The target is a DUF4178 domain-containing protein from Salacisavirus pssm2, or possibly one domain of it.

Target sequence: MGTRSRIGLQLEGQIISVYHHWDGYPEWLGVTLNKKFNTREKVEELIDGGDMSSCDSEYGWDYNYINGDEVKREVSAPTYYSERGEDCPPKISESITEYLDQTERTDGEYAYLFDNGEWTCYEIGQYKHGGVKGKILDIPAEFPARMAF

The starting design is a 94-residue minibinder: MSNKDLSKEEIRRIVEEAREKLKERAKEILGEENVEVELFYNIVTDENGKEWNKLIFPLYSERGRLKITLYQSLDKTLEEMGEFLFKIIEKILQ

This is the structural model for those sequences.
Amino acid sequence: MGTRSRIGLQLEGQIISVYHHWDGYPEWLGVTLNKKFNTREKVEELIDGGDMSSCDSEYGWDYNYINGDEVKREVSAPTYYSERGEDCPPKISESITEYLDQTERTDGEYAYLFDNGEWTCYEIGQYKHGGVKGKILDIPAEFPARMAF
Amino acid sequence: MSNKDLSKEEIRRIVEEAREKLKERAKEILGEENVEVELFYNIVTDENGKEWNKLIFPLYSERGRLKITLYQSLDKTLEEMGEFLFKIIEKILQ
């Protein structure tokens, strides 16, 4: 099962964001964002691709085949839903509150926001009633230890 | 018959059926219950103007993550591409 999330960029008065389906928890997606998508230009490029299945994986590999022949392996890159012919452009929200609500409506457990050169991770907490949605969580410095293929 | 002759609905059905079979095979090889897979299909054009069948197969498991991307000439059917992908996962996931 995927841990769903949204990935957002703070504009002047609005947030532009995309859906992210797999492994959206801070120990994976948050670390990935901090390591690979840590400038405004990189975040703009990431978001311009639209809604995505996955963003990246330090333990993942792209295995490429052309007419049955294996070609050079590459480190995994974002997998966008547009790559199966879907039109899934970024969405706009007018405030952090609206962004967090938008994340919740798509069953997102985490919302990420890039602002002033830094990522912030907000917990959506769908079962926390009466409290303020969007508790800020720490993003770990490193990936957990895992075996690769 | 070319994949270009298939409707979007036909493509979605064939792709979903293949995805389900690939997921079950991956679970068997890995010995894991919590395996997630997707299967993305489109026709793409390279920088030289040549068209390709493109199939993307992301896989997520407790052991790790991988993505297989398959480019095939337009004369290959989705079924043939799925059969290639079956052989590839049996090789890679061992």
């Amino acid at each position: 099962m995927g841990t769903r999330s949204r990935i957002g960029l703070q504009l002047e008065g609005q947030i532009i964001s995309v859906y992210h389906h797999w492994d959206g928890y801070p120990e994976w997606l948050g670390v990935t964002l901090n390591k690979k998508f840590n400038t405004r230009e990189k975040v703009e490029e990431l978001i311009d691709g639209g809604d995505m299945s996955s963003c990246d994986s330090e333990y993942g590999w792209d295995y490429n085949y052309i007419n049955g022949d294996e070609v050079k392996r590459e480190v995994s890159a974002p997998t966008y839903y547009s790559e199966r012919g879907e039109d899934c452009p970024p969405k706009i929200s007018e405030s952090i509150t609206e962004y967090l609500d938008q994340t919740e409506r798509t069953d997102g457990e985490y919302a990420y926001l890039f602002d002033n050169g830094e990522w912030t991770c907000y917990e959506i907490g769908q079962y926390k009633h009466g409290g303020v949605k969007g508790k800020i969580l720490d993003i770990p410095a490193e990936f957990p230890a895992r075996m690769a293929f | 018959m070319s994949n270009k002759d298939l409707s979007k609905e036909e493509i979605r059905r064939i792709v979903e059926e293949a995805r389900e079979k690939l997921k079950e095979r991956a679970k068997e090889i890995l010995g894991e219950e919590n395996v997630e897979v997707e299967l993305f299909y489109n026709i793409v054009t390279d920088e030289n103007g040549k068209e390709w069948n493109k199939l993307i197969f992301p896989l997520y498991s407790e052991r790790g993550r991988l993505k297989i991307t398959l480019y095939q000439s337009l004369d290959k059917t989705l079924e043939e591409m799925g059969e290639f992908l079956f052989k590839i996962i049996e090789k890679i996931l061992q």

The target's site includes a strand from Trp61 to Ile66, a short helix from Tyr81 to Arg84, and loops bearing Trp22, Asp23, Ser53, Ser54, Thr79 and Phe149. Every structure and binding outcome here is computed, and none has been measured. Each variant mutates the incumbent, the best binder so far, and is compared with it.

## Variant 1

Q: The binder's Glu38, in strand 1, hydrogen-bonds to the target's Trp22 and Ser53 and forms a salt bridge with Arg84. Its Ile92, in helix 2, touches target Tyr63. What follows from leucine in place of Glu38 and tyrosine in place of Ile92?

A: The variant is a poorer predicted binder. Tyr92 adds hydrogen bonds to target Tyr65 and Glu70, but Leu38 keeps only contact with Trp22. The lost polar bonds may outweigh the new ones.

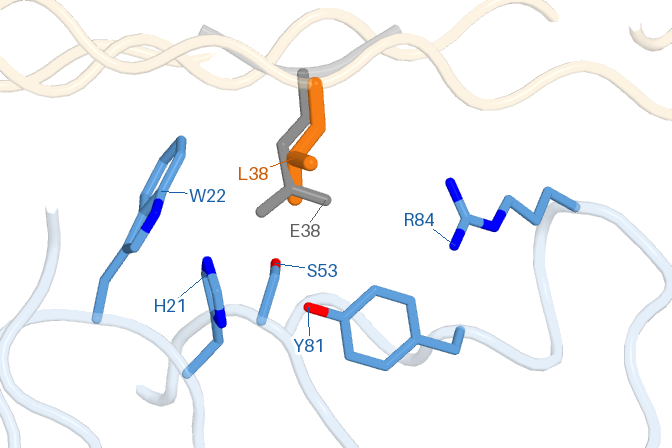
Leucine in place of Glu38 near target Trp22, Ser53 and Arg84, with the old side chain gray, the new one orange and target residues blue. Here and below, any dashes link polar atoms that lie close in one sampled model; the text follows the consensus of the predictions, so the two can differ.

## Variant 2

Q: Pro58, in the binder's strand 2, only grazes target Thr79. How does glutamate in place of Pro58 fare?

A: The mutation is predicted to be harmless but no improvement, so it is not kept. Glu58 hydrogen-bonds to target Ser53 and rests against Thr79, while the binder's Phe40 loses contact with Thr79, Tyr81 and Glu83. Gain and loss may cancel.

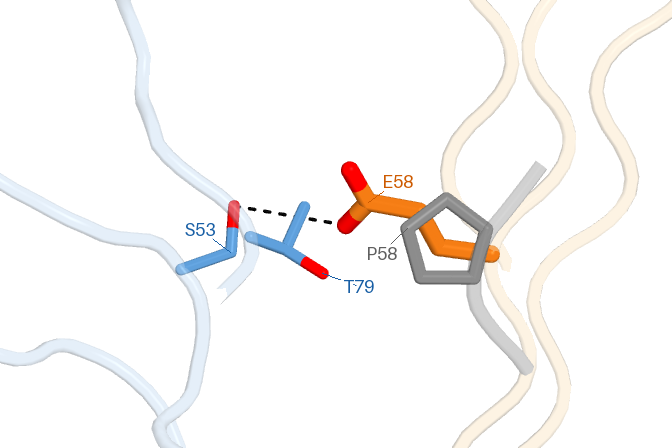
Glutamate in place of Pro58, with target Ser53 and Thr79.

## Variant 3

Q: The binder's Gly64, in strand 3, brushes target Met147 and Phe149, and its Ile88, in helix 2, meets Tyr65. What about valine in place of Gly64 and phenylalanine in place of Ile88?

A: The calculation strongly disfavors the pair. Val64 reaches Phe149 and Phe88 adds Tyr63, but the binder's Leu59 and Arg63 lose Phe149. Valine may displace these neighbors or strain a backbone suited to glycine, though Phe88 could also contribute.

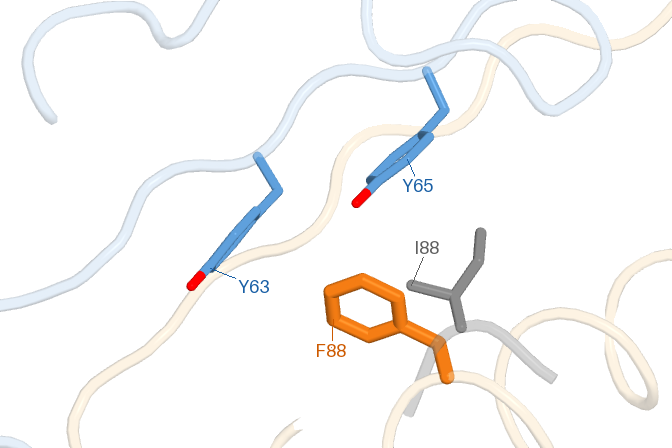
Phenylalanine in place of Ile88, with target Tyr63 and Tyr65.

## Variant 4

Q: In the binder's strand 3, Lys67 and Thr69 pair through their backbones with target Trp61, Tyr63 and Tyr65. Lys67 also forms a salt bridge with Asp62 and hydrogen-bonds to Thr79 and the Ala77 backbone. What happens with isoleucine in place of Lys67 and aspartate in place of Thr69?

A: Predicted binding is greatly diminished, and no reliable complex emerges. Isoleucine cannot make lysine's polar bonds, and aspartate generally suits strands poorly, so either could be responsible.

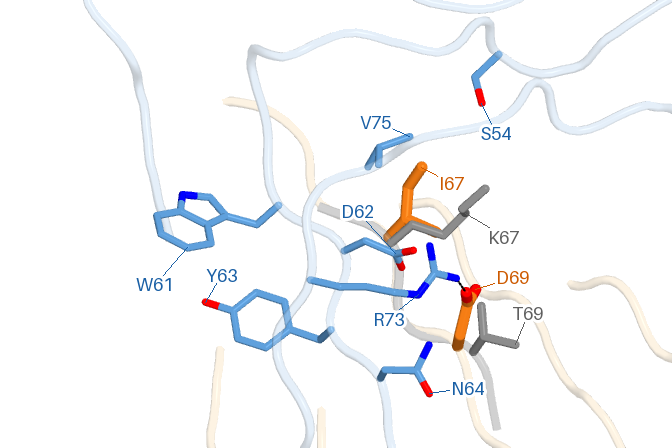
Isoleucine in place of Lys67 and aspartate in place of Thr69, near target Trp61, Asp62 and Tyr63.

## Variant 5

Q: The binder's Arg65, in strand 3, forms a salt bridge with target Asp23, hydrogen-bonds to Tyr25 and lies against Trp28, close to the like-charged Arg146. Lys67 pairs with target Asp62. What is the effect of glutamine in place of Arg65 and serine in place of Lys67?

A: Together they are predicted to be harmful. Gln65 hydrogen-bonds to Asp23 and Trp28, and Ser67 to Asp62, with its backbone pairing intact. The salt bridges are gone, however, and neutral hydrogen bonds seem an inadequate substitute.

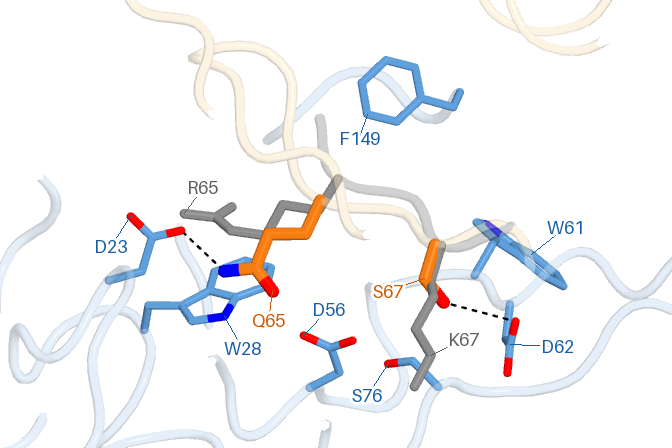
Glutamine in place of Arg65 and serine in place of Lys67, near target Asp23, Trp28 and Asp62.

## Variant 6

Q: The binder's Tyr60, in strand 2, touches target Trp22 and hydrogen-bonds to Ser54. Its Gln72, in strand 3, touches Asn67. How do phenylalanine in place of Tyr60 and glutamate in place of Gln72 compare?

A: This is a better predicted binder and becomes the incumbent. Phe60 still contacts Trp22 and Ser54, so the hydroxyl appears dispensable. Glu72 adds a hydrogen bond to the target's Gly68 backbone, and the binder's Trp52 now meets Asn67. Neither mutation can be credited alone.

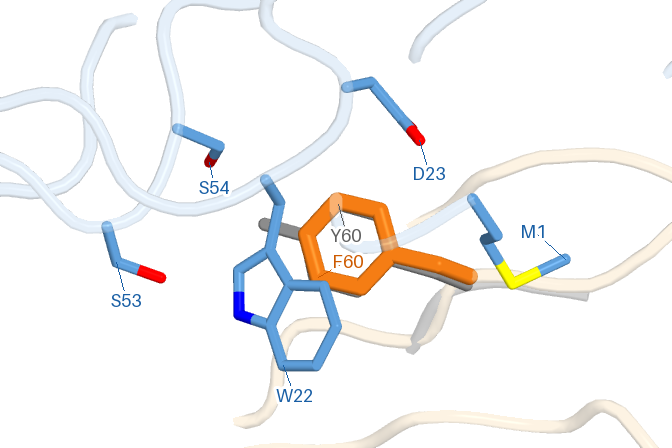
Phenylalanine in place of Tyr60, with target Trp22, Asp23 and Ser54.

## Variant 7

Q: The binder's Leu59, in strand 2, leans on target Phe149, while its loop residue Glu62 skims Met1 and Arg146. What comes of valine in place of Leu59 and leucine in place of Glu62?

A: The variant is a far poorer predicted binder, with no dependable placement on the target. Valine may be too short to reach Phe149, or leucine may disturb the loop, but no contacts are available to decide.

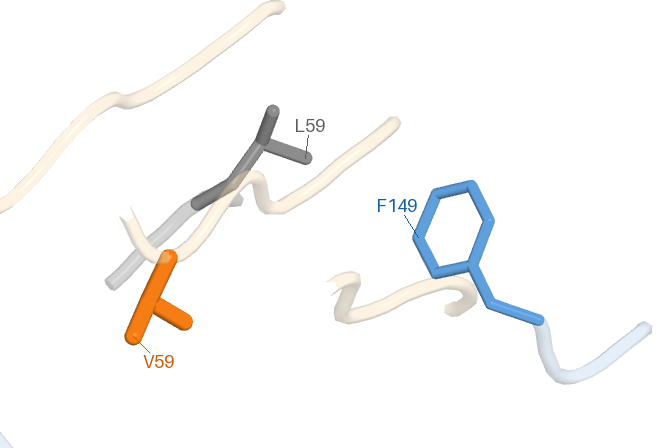
Valine in place of Leu59 near target Phe149, with the variant laid onto the earlier design's pose.

## Variant 8

Q: The binder now carries Phe60 and Glu72, and its Pro58 still only grazes target Thr79. What does glutamate in place of Pro58 do here?

A: It is predicted to boost binding and is carried forward. Glu58 hydrogen-bonds to target Ser53, Ser54 and Thr79, although the binder's Glu38 lets go of Ser53. Removing the Tyr60 hydroxyl may have freed Ser54 for the carboxylate, which would explain the difference from variant 2. A mutation's value can depend on its neighbors.

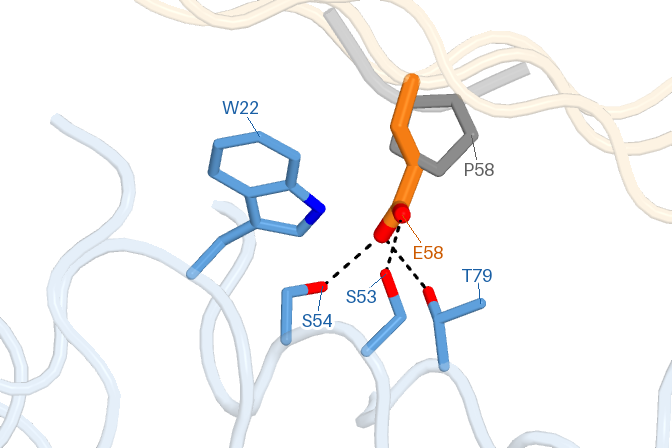
Glutamate in place of Pro58, with target Ser53, Ser54 and Thr79.

## Variant 9

Q: The binder's Phe40, in strand 1, contacts target Ser53, Thr79, Tyr81, Glu83 and Arg84, whereas its Glu62 has no steady partner. What results from threonine in place of Phe40 and aspartate in place of Glu62?

A: The combination is predicted to be very harmful. Asp62 gains a backbone hydrogen bond with target Arg146, but Thr40 touches only Arg84, and the binder's Lys54 loses its salt bridge with Glu83. Threonine is probably too small and polar for this patch, though Asp62 may share the blame.

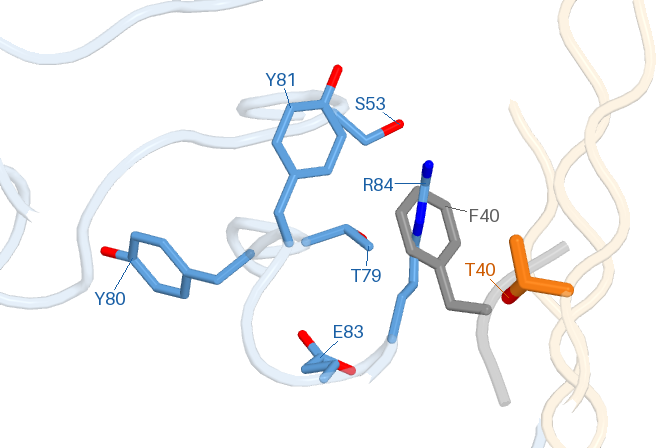
Threonine in place of Phe40, with target Thr79, Tyr81 and Arg84.

## Variant 10

Q: Phe84, in the binder's helix 2, sits against target Tyr65 and Gly68. How does glutamate in place of Phe84 fare?

A: Predicted binding is about unchanged, and the incumbent stays. Glu84 loses Tyr65 and hardly reaches Gly68, suggesting that the ring contributes little.

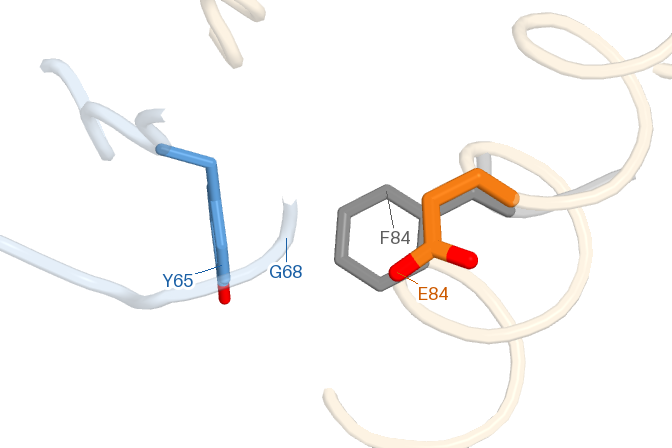
Glutamate in place of Phe84, with target Tyr65 and Gly68.

## Variant 11

Q: The binder's Glu38 bonds to target Trp22 and Arg84, and its Lys67 contacts Asp62 and hydrogen-bonds to Ala77 and Thr79. What about leucine in place of Glu38 and methionine in place of Lys67?

A: The pair is heavily disfavored by the calculation, which finds no convincing binding mode. Methionine roughly matches lysine's length, but both mutations put nonpolar side chains among polar partners, a likely cause.

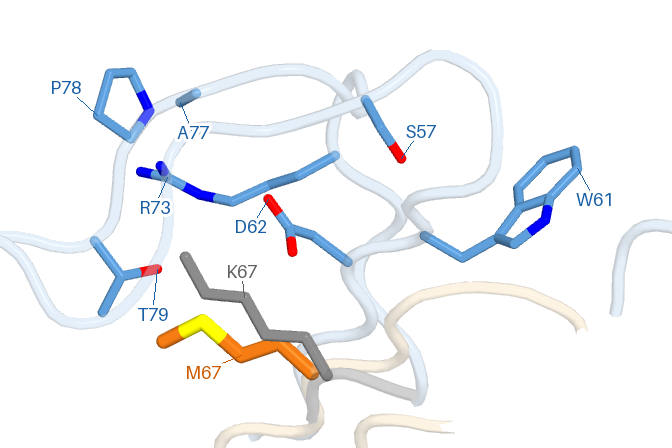
Methionine in place of Lys67, near target Asp62, Ala77 and Thr79.

## Variant 12

Q: The binder's loop residue Arg63 lies along target Met147 and Phe149, and its Lys67 sits beside Asp62. What follows from glycine in place of Arg63 and glutamate in place of Lys67?

A: Binding is predicted to diminish sharply. Gly63 makes only glancing contact. Glu67 retains backbone pairing and a hydrogen bond to Thr79, but brings negative charge next to Asp62. Repulsion and lost packing are both plausible causes.

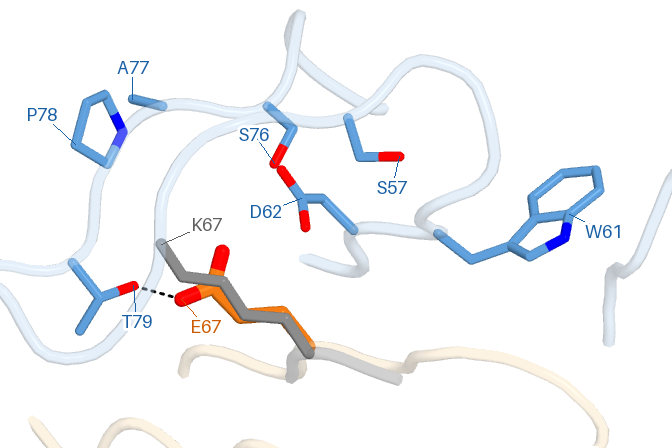
Glutamate in place of Lys67, near target Asp62 and Thr79.

## Variant 13

Q: The binder's Phe40 spans target Ser53, Thr79, Tyr81, Glu83 and Arg84, and its Phe84 touches Tyr65 and Gly68. What happens with leucine in place of Phe40 and glutamate in place of Phe84?

A: The calculation favors this variant, making it the incumbent. Leu40 keeps Thr79, Tyr81 and Arg84, the binder's Glu38 gains a hydrogen bond to Tyr81, and Glu84 bonds to the Gly68 backbone. Since Glu84 alone was neutral, the gain probably comes from Leu40 or the combination. Leucine may leave more room than phenylalanine while covering the patch better than threonine.

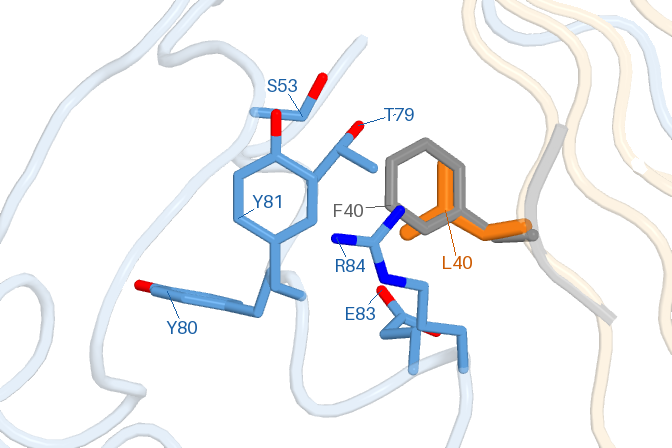
Leucine in place of Phe40, with target Thr79, Tyr81 and Arg84.

## Variant 14

Q: The binder's Glu38 now bonds to target Trp22, Tyr81 and Arg84, and its Leu70, in strand 3, touches Tyr65. How do tyrosine in place of Glu38 and methionine in place of Leu70 fare?

A: They give a much poorer predicted binder with no trustworthy pose. Tyrosine is bulky and, like leucine earlier, cannot form the Arg84 salt bridge. That is a plausible cause, though Met70 is untested alone.

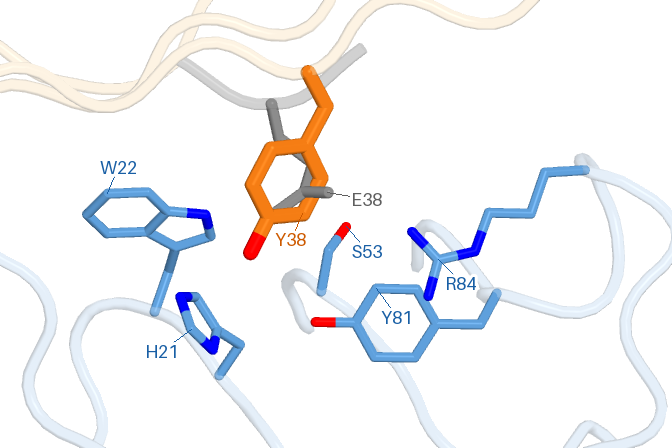
Tyrosine in place of Glu38, near target Trp22, Tyr81 and Arg84.

## Variant 15

Q: The binder's Ile29, in helix 1, has no steady target contact, and its loop residue Ser73 hydrogen-bonds through its backbone to target Asn67. What about leucine in place of Ile29 and asparagine in place of Ser73?

A: They are predicted to be harmless, without benefit, and are not kept. Leu29 likewise lacks a steady partner, and Asn73 preserves a bond that needs no particular side chain.

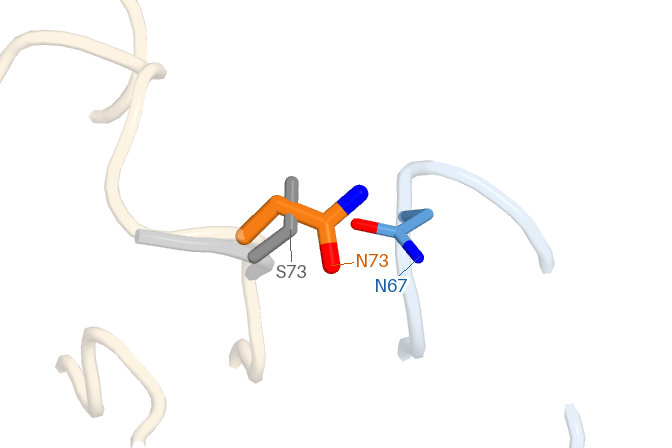
Asparagine in place of Ser73, with target Asn67.

## What the target wants

The best design is variant 13, carrying Leu40, Glu58, Phe60, Glu72 and Glu84. It is a far better predicted binder than the start, with a confidently modelled interface.

Final sequence: MSNKDLSKEEIRRIVEEAREKLKERAKEILGEENVEVELLYNIVTDENGKEWNKLIFELFSERGRLKITLYESLDKTLEEMGEELFKIIEKILQ

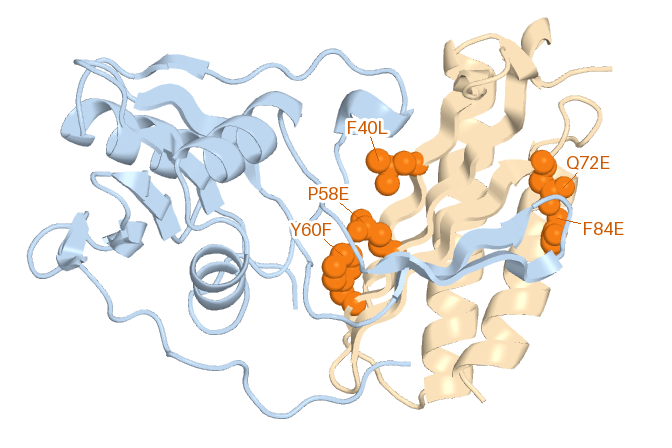
The whole final complex, with the target pale blue, the binder pale orange and side chains that differ from the start as orange spheres.

The predictions favor a binder whose strand 3 pairs with the target's backbone from Tyr63 to Asn67, supported by complementary charges: binder Arg65 facing Asp23, Lys67 facing Asp62, and Glu38 facing Arg84. Every variant replacing one of these binder residues is disfavored, although each also carries a second mutation.

They also favor a medium-sized hydrophobic residue at binder position 40 against target Thr79 and Tyr81, and glutamate at 58 among the hydroxyls of Ser53, Ser54 and Thr79, with phenylalanine at 60 beside Trp22. The binder's Leu59 and Arg63 cover target Phe149, and its Leu70, Ile88 and Ile92 cover Tyr65 or Tyr63. Glutamates at binder positions 72 and 84 suit the target's Gly68 backbone, while 29 and 73 appear tolerant.

The computed results argue against uncharged side chains at binder positions 38, 65 and 67, negative charge beside target Asp62, a small polar residue at binder position 40, and shrinking or crowding the residues around target Phe149.